Interviewer: The surface this antibody Fv covers is a helical face and the neighbouring strands of a bacterial DUF1737 domain-containing protein.

The target is: MSTRVSFATIQTTLPGGDEDHYRLSQKVAERDQQLHDYGRHGYRLANTVTVAGTEFVTVIDTLTKEDD

The starting Fv is: VH: EVQLLESGGGLVQPGGSLRLTCATSGFISSGDTLSWVRQAPGKGLEWVSSYSVNGGFTYYADSVKGRFTISRDNSKSTLSLHMNSLRAEDSALYFCAKSEKDPLSDLLTSSWGQGTLVTVSS VL: DIQMTQSPSTLSASVGDRVTITCRASQSKYITVAWYQQKPGKAPKLLIYTVNKLYSGVPSRFSGSGSGTEFTLTISSLQPDDFATYYCQHRFFAIFTFGQGTKVEIK

Numbering is sequential along each chain. How do they meet?

Designer: Every structure and effect here comes from a prediction model, not a measurement. Binder residues carry VH or VL; the rest are the target's. CDR-H2 covers Asp37, Tyr38 and His41 on the helix and reaches strand residue Thr9. CDR-H3 spans Gln11, Thr13 and Phe56 on the strands and the basic Arg23 and Lys27. VL follows the helix from Tyr22 to Gln34. Each variant is built on the current lead, and its mutations stay only if it takes over.

Interviewer: What do VH p.Asn54Ile, VH p.Leu104Gln and VL p.Phe92Asn do?

Designer: Computed binding goes down. VH Gln104 adds a hydrogen bond to Arg23, but VH Ile54 cannot replace asparagine's bonds to Tyr38 and the Thr9 backbone. In CDR-L3, VL Asn92 touches Gln33 alone, where phenylalanine also covers Ala29 and Glu30. The losses probably outweigh the gain.

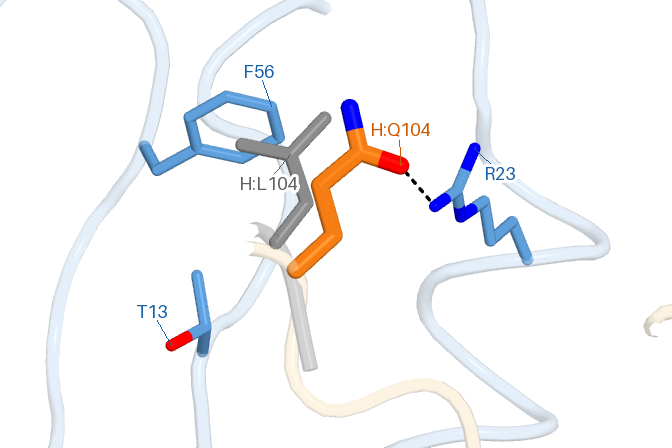
VH p.Leu104Gln beside Thr13, Arg23 and Phe56, with the old side chain gray, the new one orange and target residues blue. In every panel, a dashed line is a polar contact in that particular model; the discussion ignores those that don't recur across predictions.

Interviewer: And VH p.Gly55Arg, VH p.Phe57Tyr and VH p.Leu107Phe?

Designer: That variant underperforms in silico. In the lead, VH Phe57 rests on Asp37, Tyr38 and His41, while VH Gly55 grazes Tyr38 and VH Leu107 grazes Glu30. All three grow, so crowding is possible, but there is no reliable pose to check.

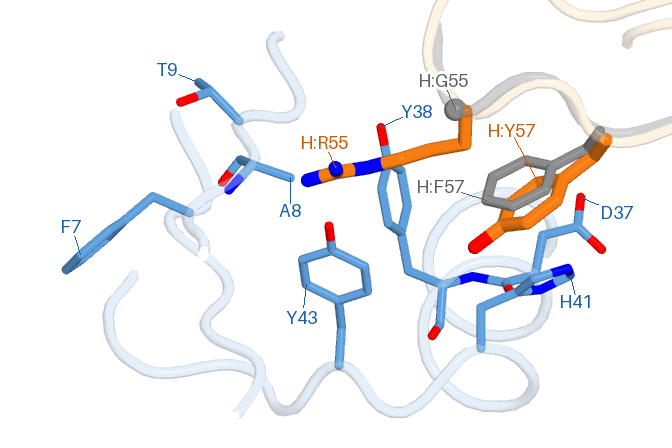
VH p.Phe57Tyr and p.Gly55Arg laid onto the lead's pose, near Thr9, Asp37, Tyr38 and His41.

Interviewer: What about VH p.Phe57Ser with VL p.Thr50Asp?

Designer: It is far less likely to bind, by the model, which cannot place it confidently. Serine removes the ring covering Tyr38 and His41, a plausible cost. VL Thr50 only brushes Arg23, and whether aspartate would pair with that charge is unknown.

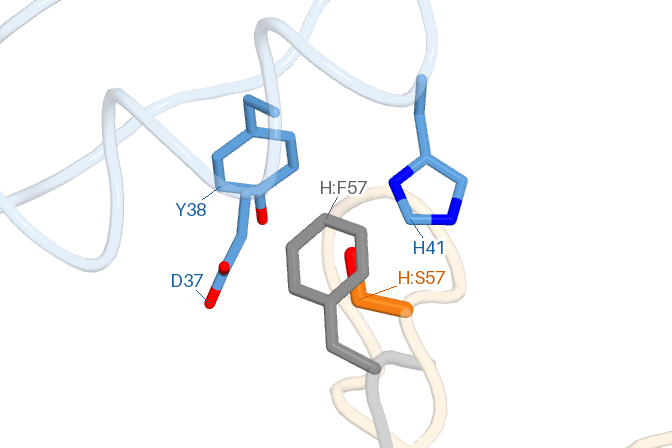
VH p.Phe57Ser with Asp37, Tyr38 and His41.

Interviewer: VH p.Asn54Phe, VH p.Leu107His and VL p.Ile31Met?

Designer: Together they are predicted to impair binding, and the pose is again uncertain. Phenylalanine, like isoleucine, lacks the amide with which VH Asn54 bonds to Thr9 and Tyr38. I cannot separate that from the changes near Glu30 and at VL Ile31, whose backbone bonds to Tyr22.

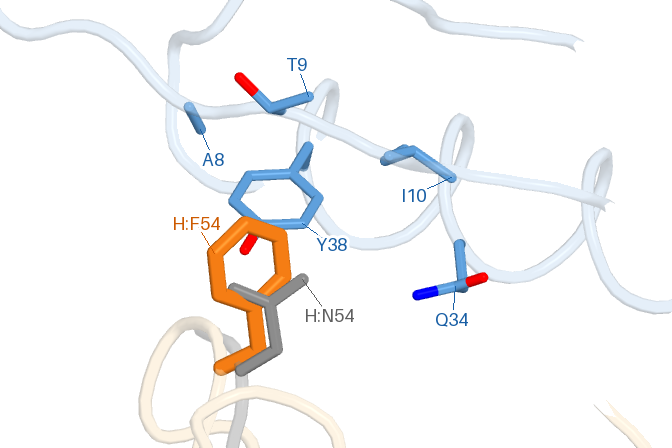
VH p.Asn54Phe among Thr9, Gln34 and Tyr38.

Interviewer: How about VH p.Val53Leu, VH p.Leu104Val and VL p.Ile31Thr?

Designer: Computed binding goes up, making this the current lead. VH Val104 still packs against Phe56, with its backbone bond moving from Lys27 to Arg23. The backbone bond at VL 31 moves from Tyr22 to Gln26, and VH 53 has no stable contact either way. Smaller side chains may let the loops settle, though the contacts offer no clear explanation.

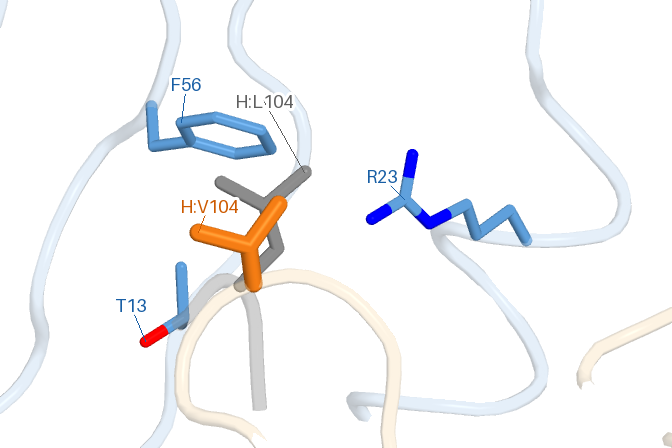
VH p.Leu104Val with Thr13, Arg23 and Phe56.

Interviewer: What follows from VH p.Thr33Val, VH p.Ser105Asn and VL p.Tyr30Gln?

Designer: This variant outperforms the lead in silico and replaces it. VH Ser105 only skims Arg23 in the preceding lead, whereas asparagine bonds to Thr13 and the Gln11 backbone, though VH Lys101 loses its Gln11 bond. VL Gln30 keeps tyrosine's packing along the helix and adds a bond to Ser25. VH 33 stays off the interface. The new polar contacts may be what helps.

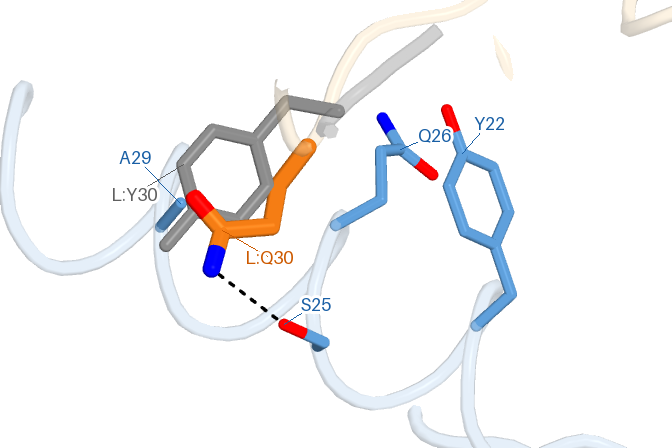
VL p.Tyr30Gln beside Ser25, Gln26 and Ala29.

Interviewer: And VH p.Asn105Asp with VL p.Ile95Tyr?

Designer: The pair is predicted to improve binding, so both are carried forward. VH Asp105 hydrogen-bonds to Gln11 and Thr13 and keeps the Thr13 packing. A carboxylate accepts hydrogen bonds well and may suit the nearby Lys27. VL 95 has no consistent target contact, but could contribute indirectly.

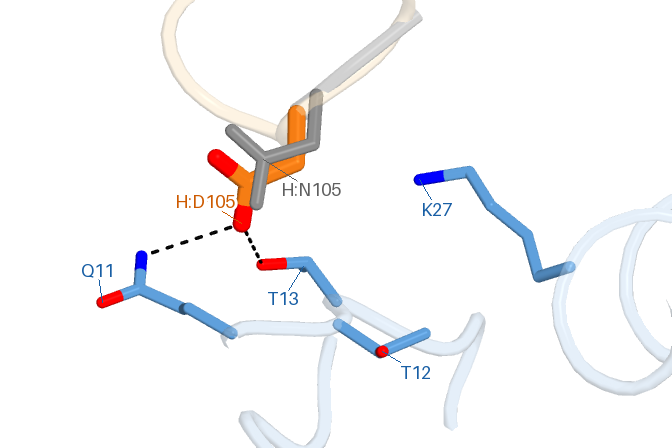
VH p.Asn105Asp with Gln11, Thr13 and Lys27.

Interviewer: What of VH p.Phe57Leu, VH p.Asp105Arg and VL p.Thr50Lys?

Designer: Computed binding goes down sharply, and the pose shifts. VH Leu57 retains phenylalanine's partners, but VH Arg105 gives up the strand contacts. VL Lys50 puts a positive charge beside Arg23, where threonine packs in the lead. Added positive charge probably suits this basic patch poorly.

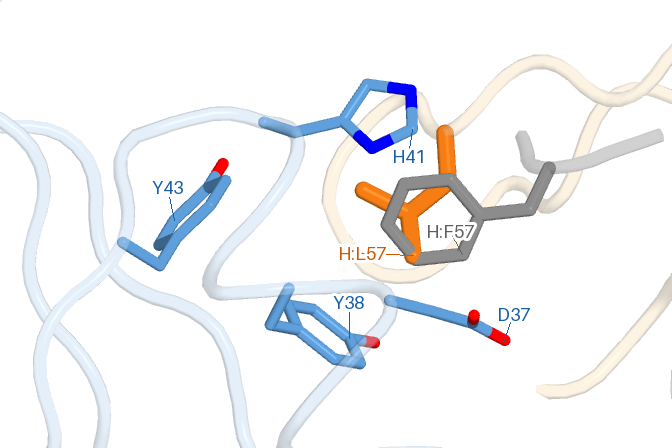
VH p.Phe57Leu against Asp37, Tyr38 and His41.

Interviewer: VL p.Thr31Arg, VL p.Thr32Gln and VL p.Arg91Ser?

Designer: The result is less likely to bind, by the model. VL Arg31 trades a backbone bond to Tyr22 for packing and a salt bridge with Asp20, and VL Gln32 settles against Gln26. However, VL Ser91 exchanges the lead's salt bridge to Glu30 for a backbone bond to Gln26. The lost charge pair may matter more than the new one.

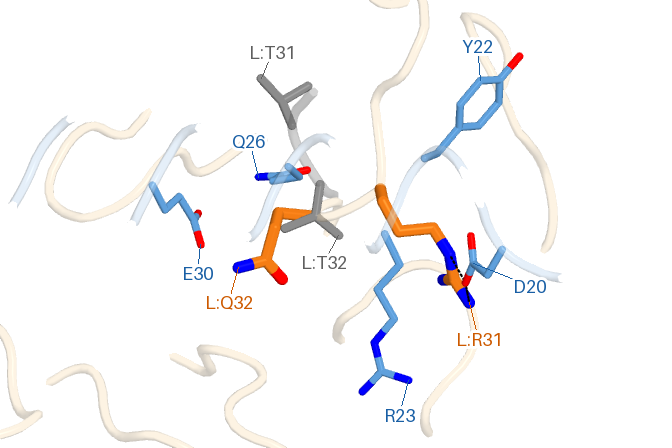
VL p.Thr31Arg and p.Thr32Gln near Asp20, Tyr22 and Gln26, with the old binder laid onto the new pose.

Interviewer: How do VH p.Tyr59Lys, VH p.Asp105Gly and VL p.Phe92Tyr fare?

Designer: They underperform in silico. VH Lys59 replaces tyrosine's hydrogen bond and packing at Asp37 with a salt bridge, but sits near the like-charged Arg40. VH Gly105 has no side chain to bond with the strand, and VL Tyr92 keeps only Ala29. Any of these could be responsible.

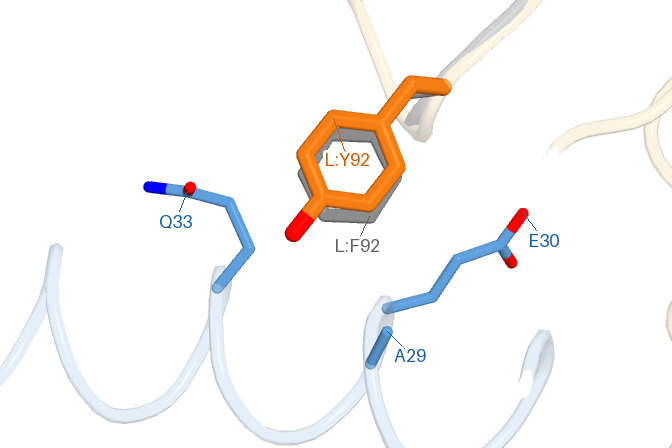
VL p.Phe92Tyr with Ala29, Glu30 and Gln33.

Interviewer: What about VH p.Gly55Phe, VL p.Thr31Phe and VL p.Phe92His?

Designer: They are predicted to impair binding severely. VH Phe55 packs against Tyr38, His41 and Tyr43, but glycine's backbone bond to Tyr38 goes, as does VH Asn54's packing there. VL Phe31 preserves the Tyr22 bond, while VL His92 loses Glu30 and Gln33. The extra aromatic contact evidently does not compensate.

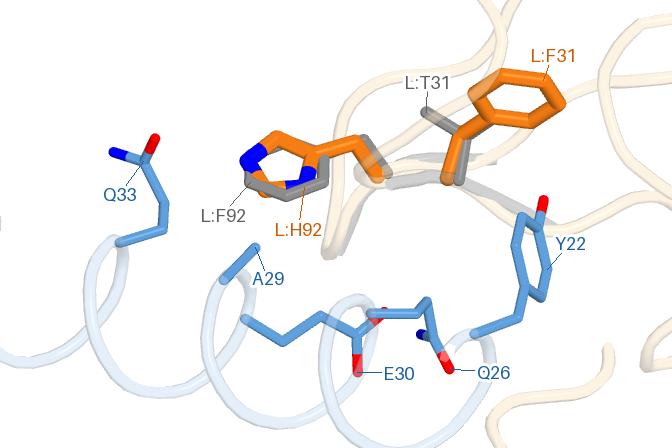
VL p.Phe92His and p.Thr31Phe along Tyr22, Ala29, Glu30 and Gln33.

Interviewer: And VH p.Val104Gly with VH p.Asp105Val?

Designer: Computed binding goes down. In the lead, VH Val104 packs against Thr13 and Phe56 and bonds to Lys27 through its backbone. VH Val105 takes over the Phe56 and Lys27 contacts, but cannot make aspartate's strand bonds, and VL Arg91 loses its salt bridge. The loop seems to need both a hydrophobic and a polar side chain.

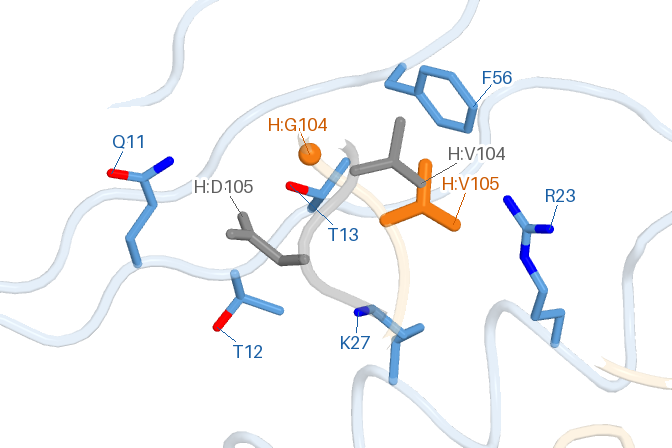
VH p.Val104Gly and p.Asp105Val near Gln11, Thr13, Lys27 and Phe56.

Interviewer: VL p.Gln30Tyr with VL p.Phe92Tyr?

Designer: The model makes this one less likely to bind. At VL 30, both residues lean on Ala29, the Ser25 bond being already absent from the lead. VL Tyr92 and its neighbour VL Phe93 both lose their packing against Glu30, suggesting that the added hydroxyl disturbs the fit.

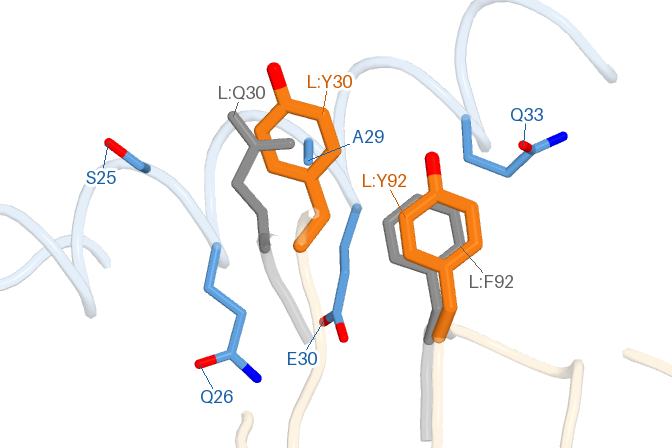
VL p.Phe92Tyr and p.Gln30Tyr around Ala29, Glu30 and Gln33.

Interviewer: What happens with VH p.Phe57Tyr, VL p.Thr50Gln and VL p.Arg91Tyr?

Designer: The variant underperforms badly in silico. VH Tyr57 keeps the same partners, and VL Gln50 leaves Arg23 to bond with Gln26. VL Tyr91 loses steady contact with the target, so Glu30 again lacks its salt bridge, a likely contributor.

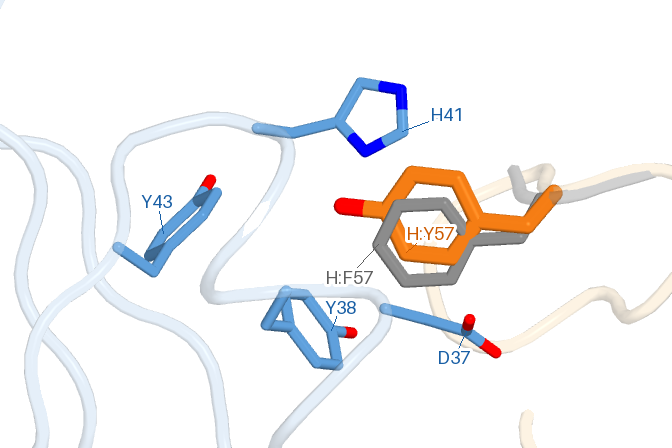
VH p.Phe57Tyr beside Asp37, Tyr38 and His41.

Interviewer: And VH p.Phe57Trp with VL p.Phe93Gln?

Designer: Computed binding goes down a long way. VH Trp57 covers the same patch, but VH Gly55 and VH Tyr59 lose their hydrogen bonds to Tyr38 and Asp37, perhaps displaced by the larger ring. VL Gln93 holds Glu30 but swaps Gln34 for Gln33.

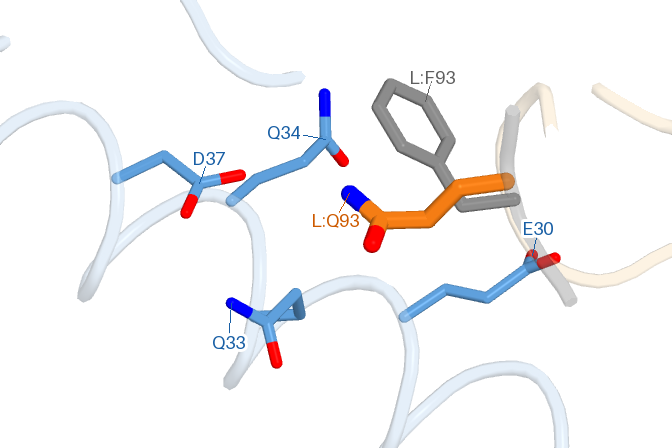
VL p.Phe93Gln with Glu30, Gln33 and Gln34.

Interviewer: VH p.Tyr59Ala, VH p.Asp105Ser and VL p.Lys53Asn?

Designer: These are predicted to impair binding greatly, and no dependable pose emerges. Removing VL Lys53 should ease repulsion with Arg23, but alanine cannot reproduce VH Tyr59's hold on Asp37, and serine lacks VH Asp105's reach and charge. Those costs may dominate.

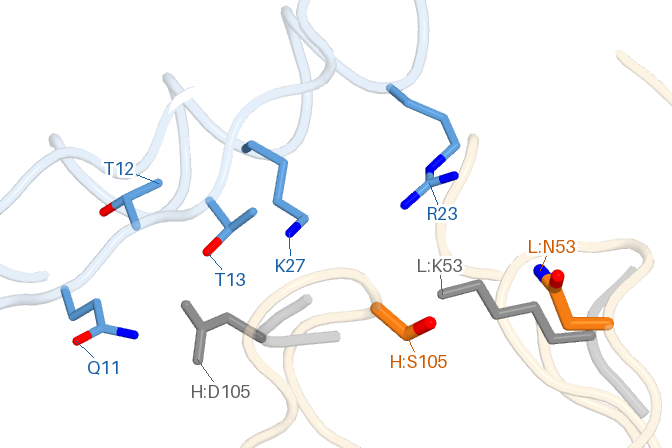
VH p.Asp105Ser and VL p.Lys53Asn laid onto the lead's pose, near Gln11, Thr13, Arg23 and Lys27.

Interviewer: How about VH p.Asp105Asn with VL p.Phe92Tyr?

Designer: It underperforms the lead in silico. VH Asn105 bonds to Thr13 and, through its backbone, Lys27, but loses Gln11. VL Tyr92 gains a bond to the Ala29 backbone yet again misses Glu30. Either change could account for it.

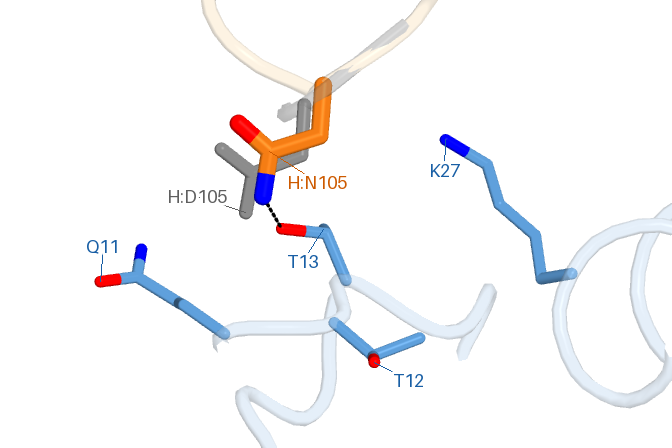
VH p.Asp105Asn with Gln11, Thr13 and Lys27.

Interviewer: And VH p.Asp105Ser with VL p.Thr31Ile?

Designer: Computed binding goes down. VH Ser105 also keeps the Thr13 bond without Gln11, and VL Ile31 loses the backbone bond to Tyr22. Both losses plausibly contribute.

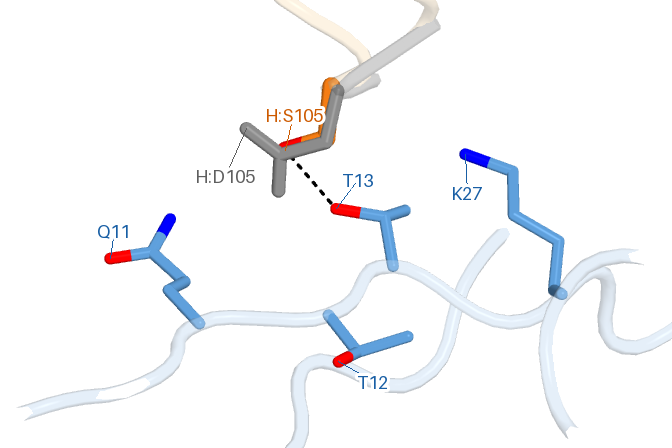
VH p.Asp105Ser beside Gln11, Thr13 and Lys27.

Interviewer: Which design comes out best?

Designer: The one combining VH p.Thr33Val, p.Val53Leu, p.Leu104Val and p.Ser105Asp with VL p.Tyr30Gln, p.Ile31Thr and p.Ile95Tyr. It far outperforms the start in silico, with a confidently modelled interface.

Its sequence is: VH: EVQLLESGGGLVQPGGSLRLTCATSGFISSGDVLSWVRQAPGKGLEWVSSYSLNGGFTYYADSVKGRFTISRDNSKSTLSLHMNSLRAEDSALYFCAKSEKDPVDDLLTSSWGQGTLVTVSS VL: DIQMTQSPSTLSASVGDRVTITCRASQSKQTTVAWYQQKPGKAPKLLIYTVNKLYSGVPSRFSGSGSGTEFTLTISSLQPDDFATYYCQHRFFAYFTFGQGTKVEIK

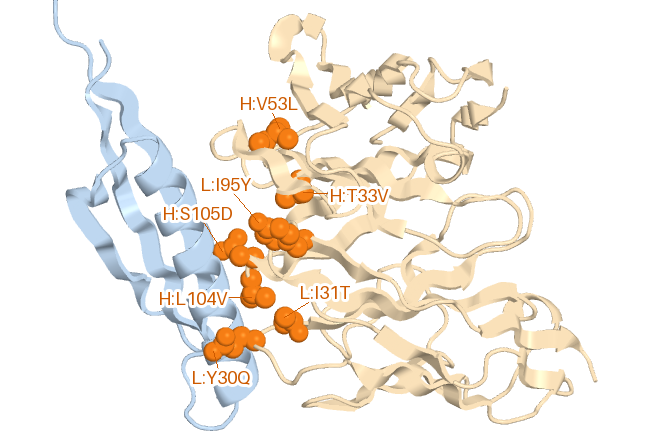
The whole final complex, target pale blue and binder pale orange, with side chains that differ from the start as orange spheres.

Interviewer: So what does this target want from a binder?

Designer: Mutations always come in groups here, so individual preferences are inferences. Around Asp37, Tyr38 and His41, the predictions favor phenylalanine at VH 57, flanked by hydrogen bonds from VH Asn54, the VH Gly55 backbone and VH Tyr59. On the strands, they favor a compact hydrophobic residue at VH 104 against Phe56, and aspartate at VH 105 bridging Gln11 and Thr13. VH Asp106, never varied, pairs with Arg23 and Lys27.

Along the helix, they favor VL Arg91 opposite Glu30, phenylalanines at VL 92 and 93, glutamine at VL 30 and a small threonine at VL 31. They argue against adding positive charge near Arg23 and Lys27, adding bulk at VH 55, resizing the VH 57 side chain, and trading the VL phenylalanines for more polar residues.